Target, a bacterial SET domain-containing protein-lysine N-methyltransferase: MVDPLRVEVRRSPVHGRGVYARCRFRKGAYIGTFEGTETKQDGMHVLWVTDEAGREVGVRGQNLFRFLNHAQDPNAEFWGFDLYAIRNIQPGSEIMIDYGLEWA

Starting antibody Fv, numbered sequentially along each chain: VH: EVQLVQSGAEVKKPGESLKISCKGSGYDFLLEWLGWVRQMPGKGLEWMGIIFLRSGATRYSPSFQGQVTISADKSITTAYLQWSSLKASDTAMYYCARVLKDYSLDYWGQGTLVTVSS VL: DIVMTQTPLSSPVTLGQPASISCRSSQSLLDDFGFNELSWLQQRPGQPPRLLIYDADFRFSGVPDRFSGSGAGTDFTLKISRVEAEDVGVYYCMQNLNENLTFGGGTKVEIK

Modelled complex:
Amino acid sequence: MVDPLRVEVRRSPVHGRGVYARCRFRKGAYIGTFEGTETKQDGMHVLWVTDEAGREVGVRGQNLFRFLNHAQDPNAEFWGFDLYAIRNIQPGSEIMIDYGLEWA
Amino acid sequence: EVQLVQSGAEVKKPGESLKISCKGSGYDFLLEWLGWVRQMPGKGLEWMGIIFLRSGATRYSPSFQGQVTISADKSITTAYLQWSSLKASDTAMYYCARVLKDYSLDYWGQGTLVTVSS
Amino acid sequence: DIVMTQTPLSSPVTLGQPASISCRSSQSLLDDFGFNELSWLQQRPGQPPRLLIYDADFRFSGVPDRFSGSGAGTDFTLKISRVEAEDVGVYYCMQNLNENLTFGGGTKVEIK
Repeated sequence: MVDPLRVEVRRSPVHGRGVYARCRFRKGAYIGTFEGTETKQDGMHVLWVTDEAGREVGVRGQNLFRFLNHAQDPNAEFWGFDLYAIRNIQPGSEIMIDYGLEWA
Repeated sequence: EVQLVQSGAEVKKPGESLKISCKGSGYDFLLEWLGWVRQMPGKGLEWMGIIFLRSGATRYSPSFQGQVTISADKSITTAYLQWSSLKASDTAMYYCARVLKDYSLDYWGQGTLVTVSS
Repeated sequence: DIVMTQTPLSSPVTLGQPASISCRSSQSLLDDFGFNELSWLQQRPGQPPRLLIYDADFRFSGVPDRFSGSGAGTDFTLKISRVEAEDVGVYYCMQNLNENLTFGGGTKVEIK
């Protein structure tokens, strides 16, 4: 679930689409949930989560979280399919994750 | 600054193998998607397929499934397009391009001319 | 496959005059987020394509404001308000609704 009053997709002349905060998020705040269709195949918008049995579950994103961009110094992180702020995020700031490190 | 630098022009005979390359810089190449586009002499653009460089995951255009192999070498931030047995009809310019999350193609390589003739 | 049809095939224009290029898709390019997934590319003679416009109407970085895109659904237009010598080349529309991209046949813009 993603609340359009709290986050939005914006366009950039240099980056294409990105996800931006519309309100303040304090460190540790829940931002929203990555939602979509289960898949066994990797793809552009597929987020992989390891379940309690050690099996990988893949979801092809169908909400605006599919447009989350990568940063080396991210301000948000997925715990399962739920996105949390890992530092304070101001309104108007881009919400960014580490594509490579959030599952290590 | 985003750059995609492709390998040089190739002159080959039918039946020979070939592997051309596209090396990215100026962004996190391994965390993005890269696509290949064919342009036959005097013709328009044709989508070939896409690769996620970190995982090696690929999706091919139906027209190119089984015709080429798209691959990558993570250690040198390089993607490849390869043929096991070239045909004269493979004569074309080949471009790589960075694929954004909306599937638009924002930065393009300079192209690699492949000429296949007897 | 989504079929992209461009008209005209060739657009000879007088320097400083406007040019208009049409692109029609075989199905709607409107996505679930309210964006029309259509790009315009420019290919100058001897050069690779470059992105001009994405989301039908949004100019990419470094693209002069004489280039504008419009349209929605299945009908799209690229306009060049005042053609300059450097605008000579072939222009392609491209649908990017999904990972199976398709291109229009191209429109050659040339100075007459």

All structures and binding effects described here are computed predictions, not measurements.

## VL E37N

Q: VL E37, in CDR-L1, forms a salt bridge with target R17. What happens with a shorter, neutral asparagine?

A: The change is expected to enhance affinity, and this variant becomes the baseline. N37 hydrogen-bonds to R17, while CDR-H3 picks up contacts with target H15. A shorter partner may suit the arginine better, even without a charge.

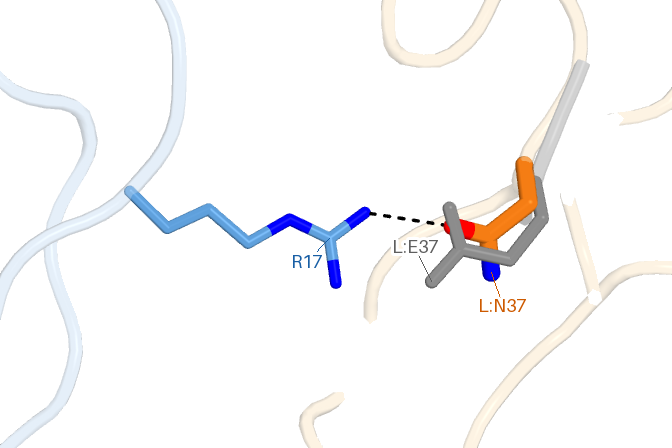
VL E37N beside target R17, with the old side chain gray, the new one orange and target residues blue. In every panel, a dashed line is a polar contact in that particular model; the description keeps to bonds found in a majority of the models.

## VL F35H

Q: VL F35, also in CDR-L1, lies against target V9, R11 and R17. Can histidine take its place?

A: Predicted affinity falls, so phenylalanine stays. Histidine still meets V9 and R17 but loses R11, suggesting that a larger, less polar ring covers this patch better.

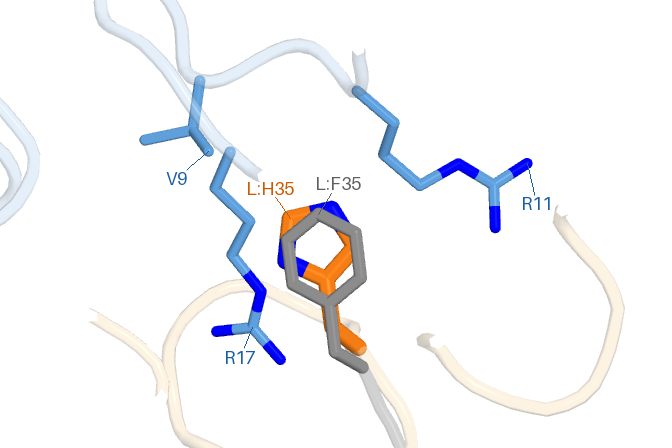
VL F35H with target V9, R11 and R17.

## VH D102N

Q: In the baseline, VH D102 of CDR-H3 rests on target R17 and forms a salt bridge with it. Does its charge matter?

A: Affinity is expected to stay about the same, and the baseline stands. Asparagine still lies against R17. The salt bridge may be dispensable because the arginine has other partners in VL.

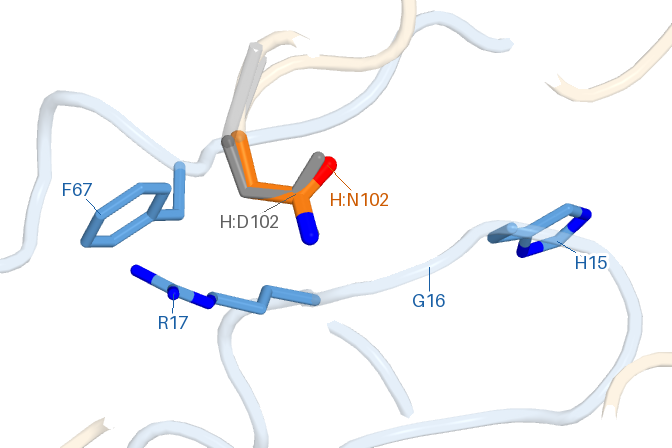
VH D102N with target H15, G16, R17 and F67.

## VH L100Q

Q: VH L100, in CDR-H3, leans on target H15. How does a polar glutamine fare there?

A: It makes little difference to predicted affinity and is not kept. Glutamine only grazes target H15, G16 and M44, so the leucine's contact probably contributes little.

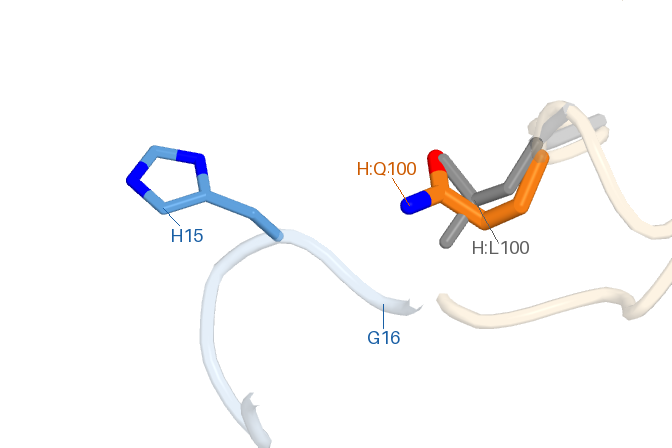
VH L100Q with target H15 and G16.

## VL D31I

Q: VL D31, in CDR-L1, makes another salt bridge to target R17. What if it becomes a hydrophobic isoleucine?

A: This is expected to reduce affinity, so aspartate remains. Isoleucine scarcely reaches target R17 and R66 and cannot offset their charge. Losing a polar partner in this basic region is the likely cost.

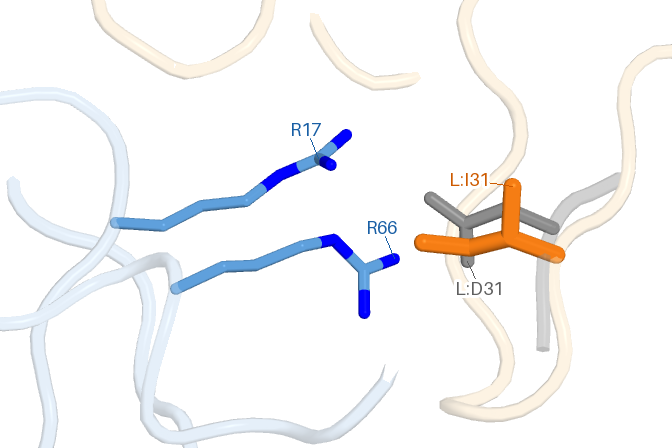
VL D31I with target R17 and R66.

## VH L31I

Q: VH L31, in CDR-H1, sits against target H70 and Y99. Does moving the branch in its side chain matter?

A: Modelled affinity is essentially unchanged, and leucine is retained. Isoleucine touches the same residues, so this spot seems to accept either shape.

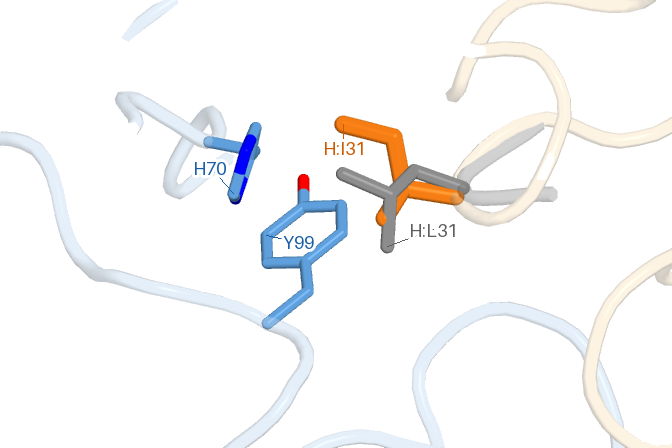
VH L31I with target H70 and Y99.

## VH K101I

Q: VH K101, in CDR-H3, contacts target H45, F67 and Y99, hydrogen-bonding to that tyrosine and, through its backbone, to H45. What does isoleucine do here?

A: Expected affinity holds roughly level, and the baseline keeps lysine. Isoleucine preserves the backbone bond and settles against target M44 and F67, while VH D28 gains hydrogen bonds to target H70 and Q72. These contacts may make up for those lost.

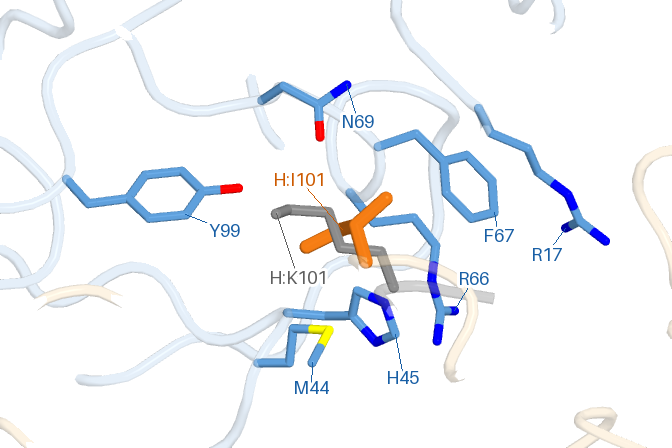
VH K101I with target R17, M44, H45, R66, F67, N69 and Y99.

## VH Y103P

Q: VH Y103, in CDR-H3, rests on target M44. How does the loop respond to proline?

A: Reduced affinity is predicted, and the variant is set aside. Proline touches target G16 instead, and VH K101 loses its backbone bond to target H45. Both the missing aromatic ring and proline's constrained backbone could contribute.

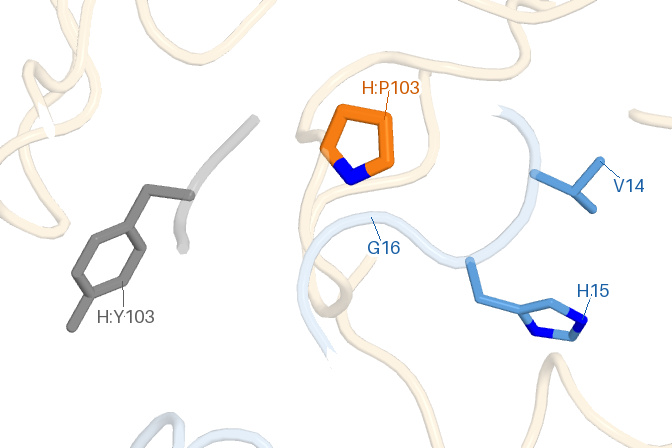
VH Y103P with target V14, H15 and G16, the old binder overlaid on the new pose.

## VH S55T

Q: VH S55, in CDR-H2, hydrogen-bonds to target D42. What does threonine's extra methyl group do?

A: Predicted affinity hardly moves, so serine stays. Threonine only brushes D42, while VH R59 gains a hydrogen bond to target Q41. The serine's bond appears to be minor or easily replaced.

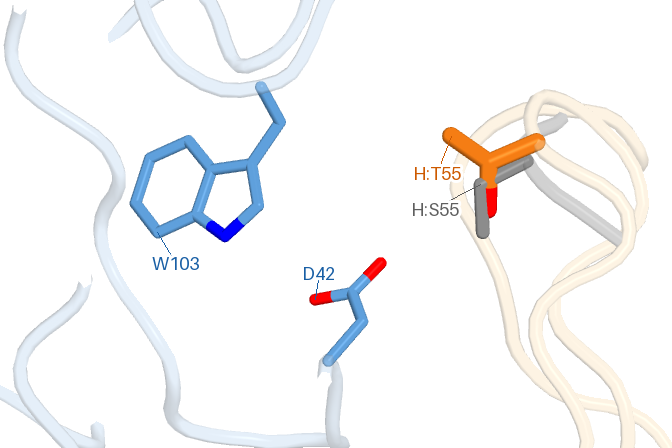
VH S55T with target D42 and W103.

## VH V99Y

Q: VH V99, in CDR-H3, only just reaches target M44. What follows from a much larger tyrosine?

A: Tyrosine is expected to enhance affinity and joins VL E37N in the baseline. It packs against M44, plausibly filling space that valine leaves open, and aromatic rings generally pair well with methionine. Elsewhere, VH D28 gains a hydrogen bond to target H70.

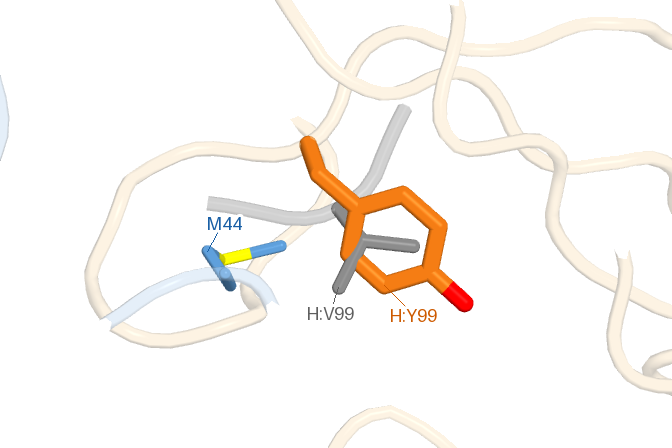
VH V99Y with target M44.

## VH S104L

Q: VH S104, in CDR-H3, has no consistent target contact in this baseline. Does leucine make any difference?

A: It is expected to enhance affinity, and the change is carried forward. Leucine makes no lasting contact either, so direct interactions do not explain the result. It may reshape the loop, since VH K101 trades contacts with target M44 for hydrogen bonds to the backbone of target R17 and F67.

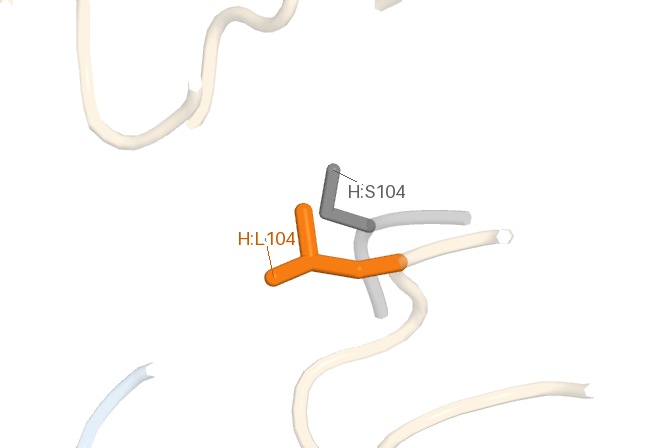
VH S104L, with no target residue near enough to show.

## VL F58S

Q: VL F58, in CDR-L2, covers target R11, S12 and P13. How does a small, polar serine compare?

A: The swap is expected to reduce affinity and is dropped. Serine hydrogen-bonds to R11, but that apparently cannot replace the ring's broad packing.

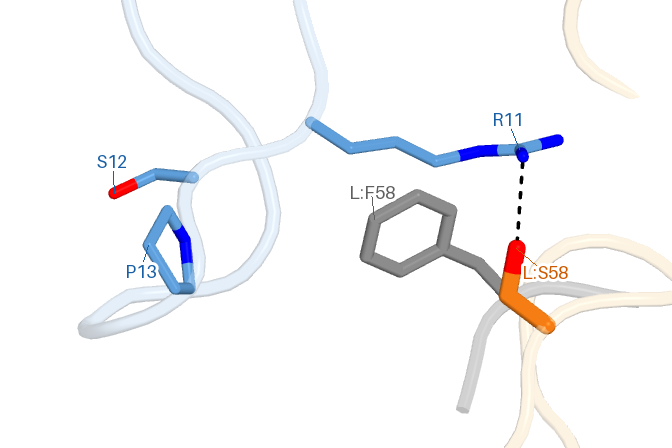
VL F58S with target R11, S12 and P13.

## VH Y103G

Q: VH Y103 now shares target M44 with VH Y99. What happens when glycine replaces Y103?

A: Predicted affinity drops, so tyrosine stays. Glycine has no stable contact with the target. Since flexible glycine and rigid proline both fall short, the tyrosine itself probably matters, through packing or support for the loop.

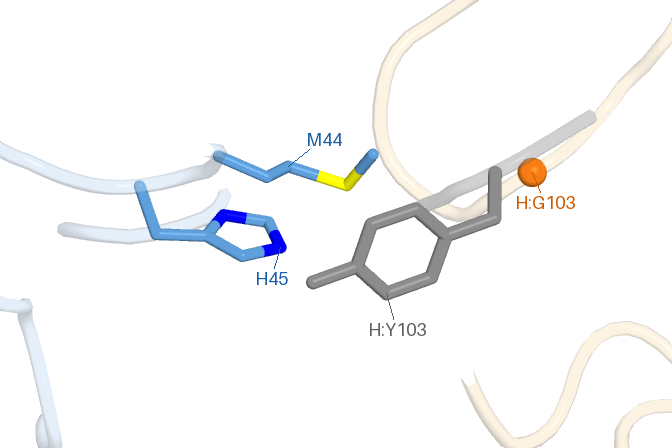
VH Y103G with target M44 and H45.

## VH K101E

Q: VH K101 now lies against target H45, F67, L68 and N69, hydrogen-bonding to N69 and the backbone of target R17 and F67. What does reversing its charge do?

A: Glutamate is expected to reduce affinity sharply, and lysine remains. E101 hydrogen-bonds to target Y99 and W103 and, through its backbone, to H45, but loses the lysine's bonds. Because neutral isoleucine is tolerated in an earlier baseline, the likely problem is adding negative charge near backbone carbonyl oxygens.

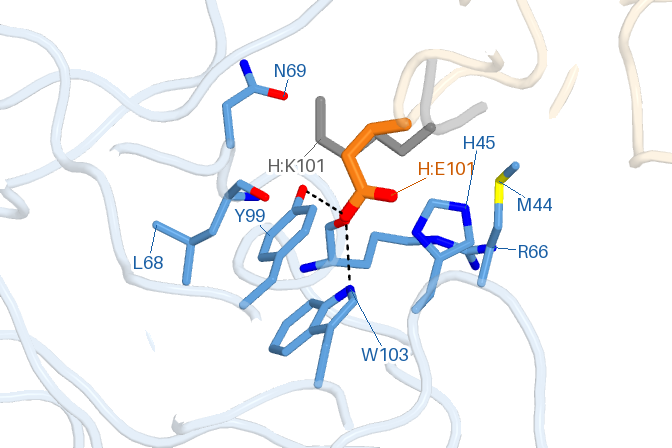
VH K101E with target M44, H45, R66, L68, N69, Y99 and W103.

## VL F33V

Q: VL F33, in CDR-L1, spans target Q62, N63, L64, R66 and F67. Will a smaller hydrophobic residue serve?

A: With valine, expected affinity is lower, and the baseline is unchanged. Of those contacts only F67 survives, which suggests that this partly helical patch needs the ring's reach.

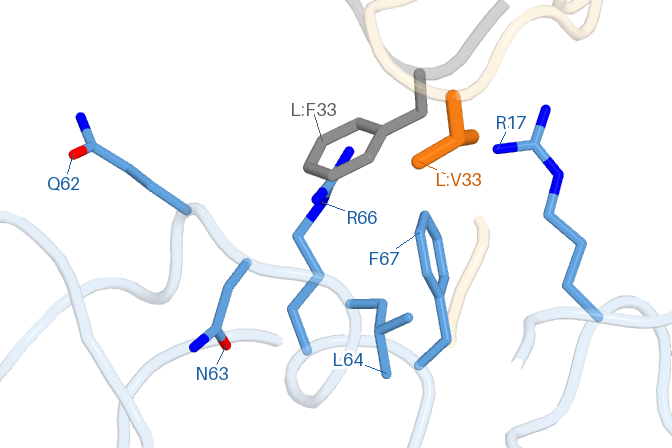
VL F33V with target R17, Q62, N63, L64, R66 and F67.

## VL N37Q

Q: VL N37 hydrogen-bonds to target R17. What if its amide extends one carbon further?

A: The change is expected to reduce affinity, so asparagine stays. Glutamine still bonds to R17, but VH K101 loses its bond to that residue's backbone and VH D102 stops packing against it. Glutamate and glutamine both trail asparagine, pointing to length rather than charge.

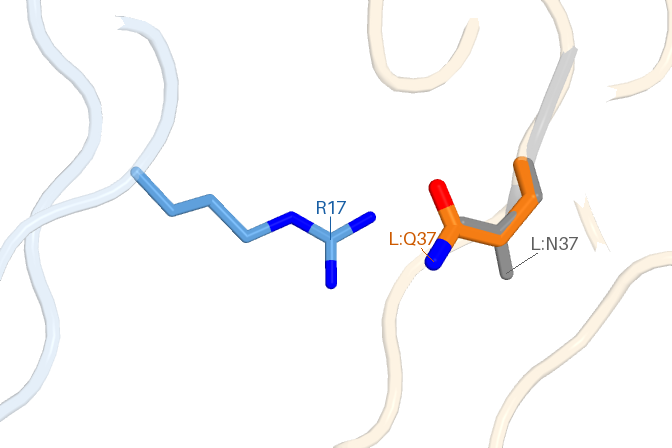
VL N37Q with target R17.

## VH D102N in a different baseline

Q: VH D102 now touches target F67 as well as its salt-bridge partner, target R17. How does asparagine fare in this setting?

A: Again, no appreciable shift in affinity is predicted, and aspartate is kept. Asparagine lies against R17 and hydrogen-bonds to it, which may be enough to replace the salt bridge.

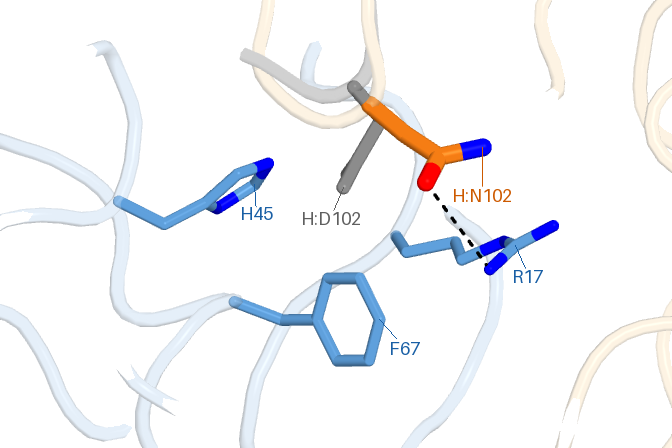
VH D102N with target R17, H45 and F67.

## What the predictions favor

The best design combines VL E37N with VH V99Y/S104L, which together are expected to enhance affinity greatly over the start. Its interface is modelled with moderate confidence.

Final sequence: VH: EVQLVQSGAEVKKPGESLKISCKGSGYDFLLEWLGWVRQMPGKGLEWMGIIFLRSGATRYSPSFQGQVTISADKSITTAYLQWSSLKASDTAMYYCARYLKDYLLDYWGQGTLVTVSS VL: DIVMTQTPLSSPVTLGQPASISCRSSQSLLDDFGFNNLSWLQQRPGQPPRLLIYDADFRFSGVPDRFSGSGAGTDFTLKISRVEAEDVGVYYCMQNLNENLTFGGGTKVEIK

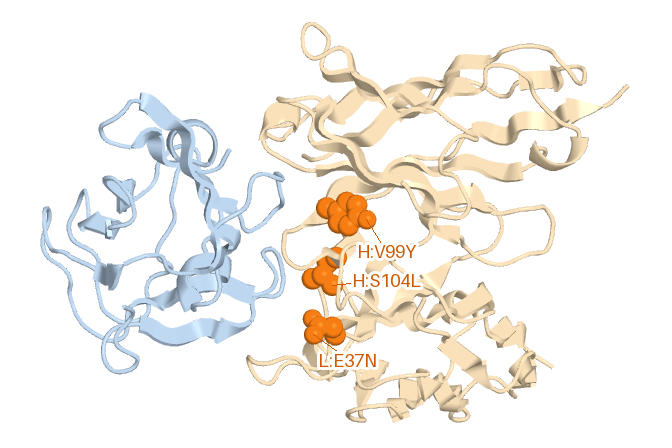
The final complex, with the target pale blue, the binder pale orange and the VL E37N and VH V99Y/S104L side chains as orange spheres.

The predictions favor acidic and short polar side chains around the target's arginines. VL D31, D55 and N37 engage target R17, while VL D57 pairs with target R11. VH position 102 accepts aspartate or asparagine.

Aromatic rings supply much of the packing: VL F33 on the target's Q62 to F67 stretch, VL F35 and F58 around target R11, and VH Y99 and Y103 on target M44. Leucine is preferred to serine at VH 104, probably for indirect reasons, while VH 31, 55 and 100 tolerate the changes tried.

For predicted affinity, avoid shrinking these rings, lengthening VL N37, making VL D31 hydrophobic and, above all, placing a negative charge at VH 101.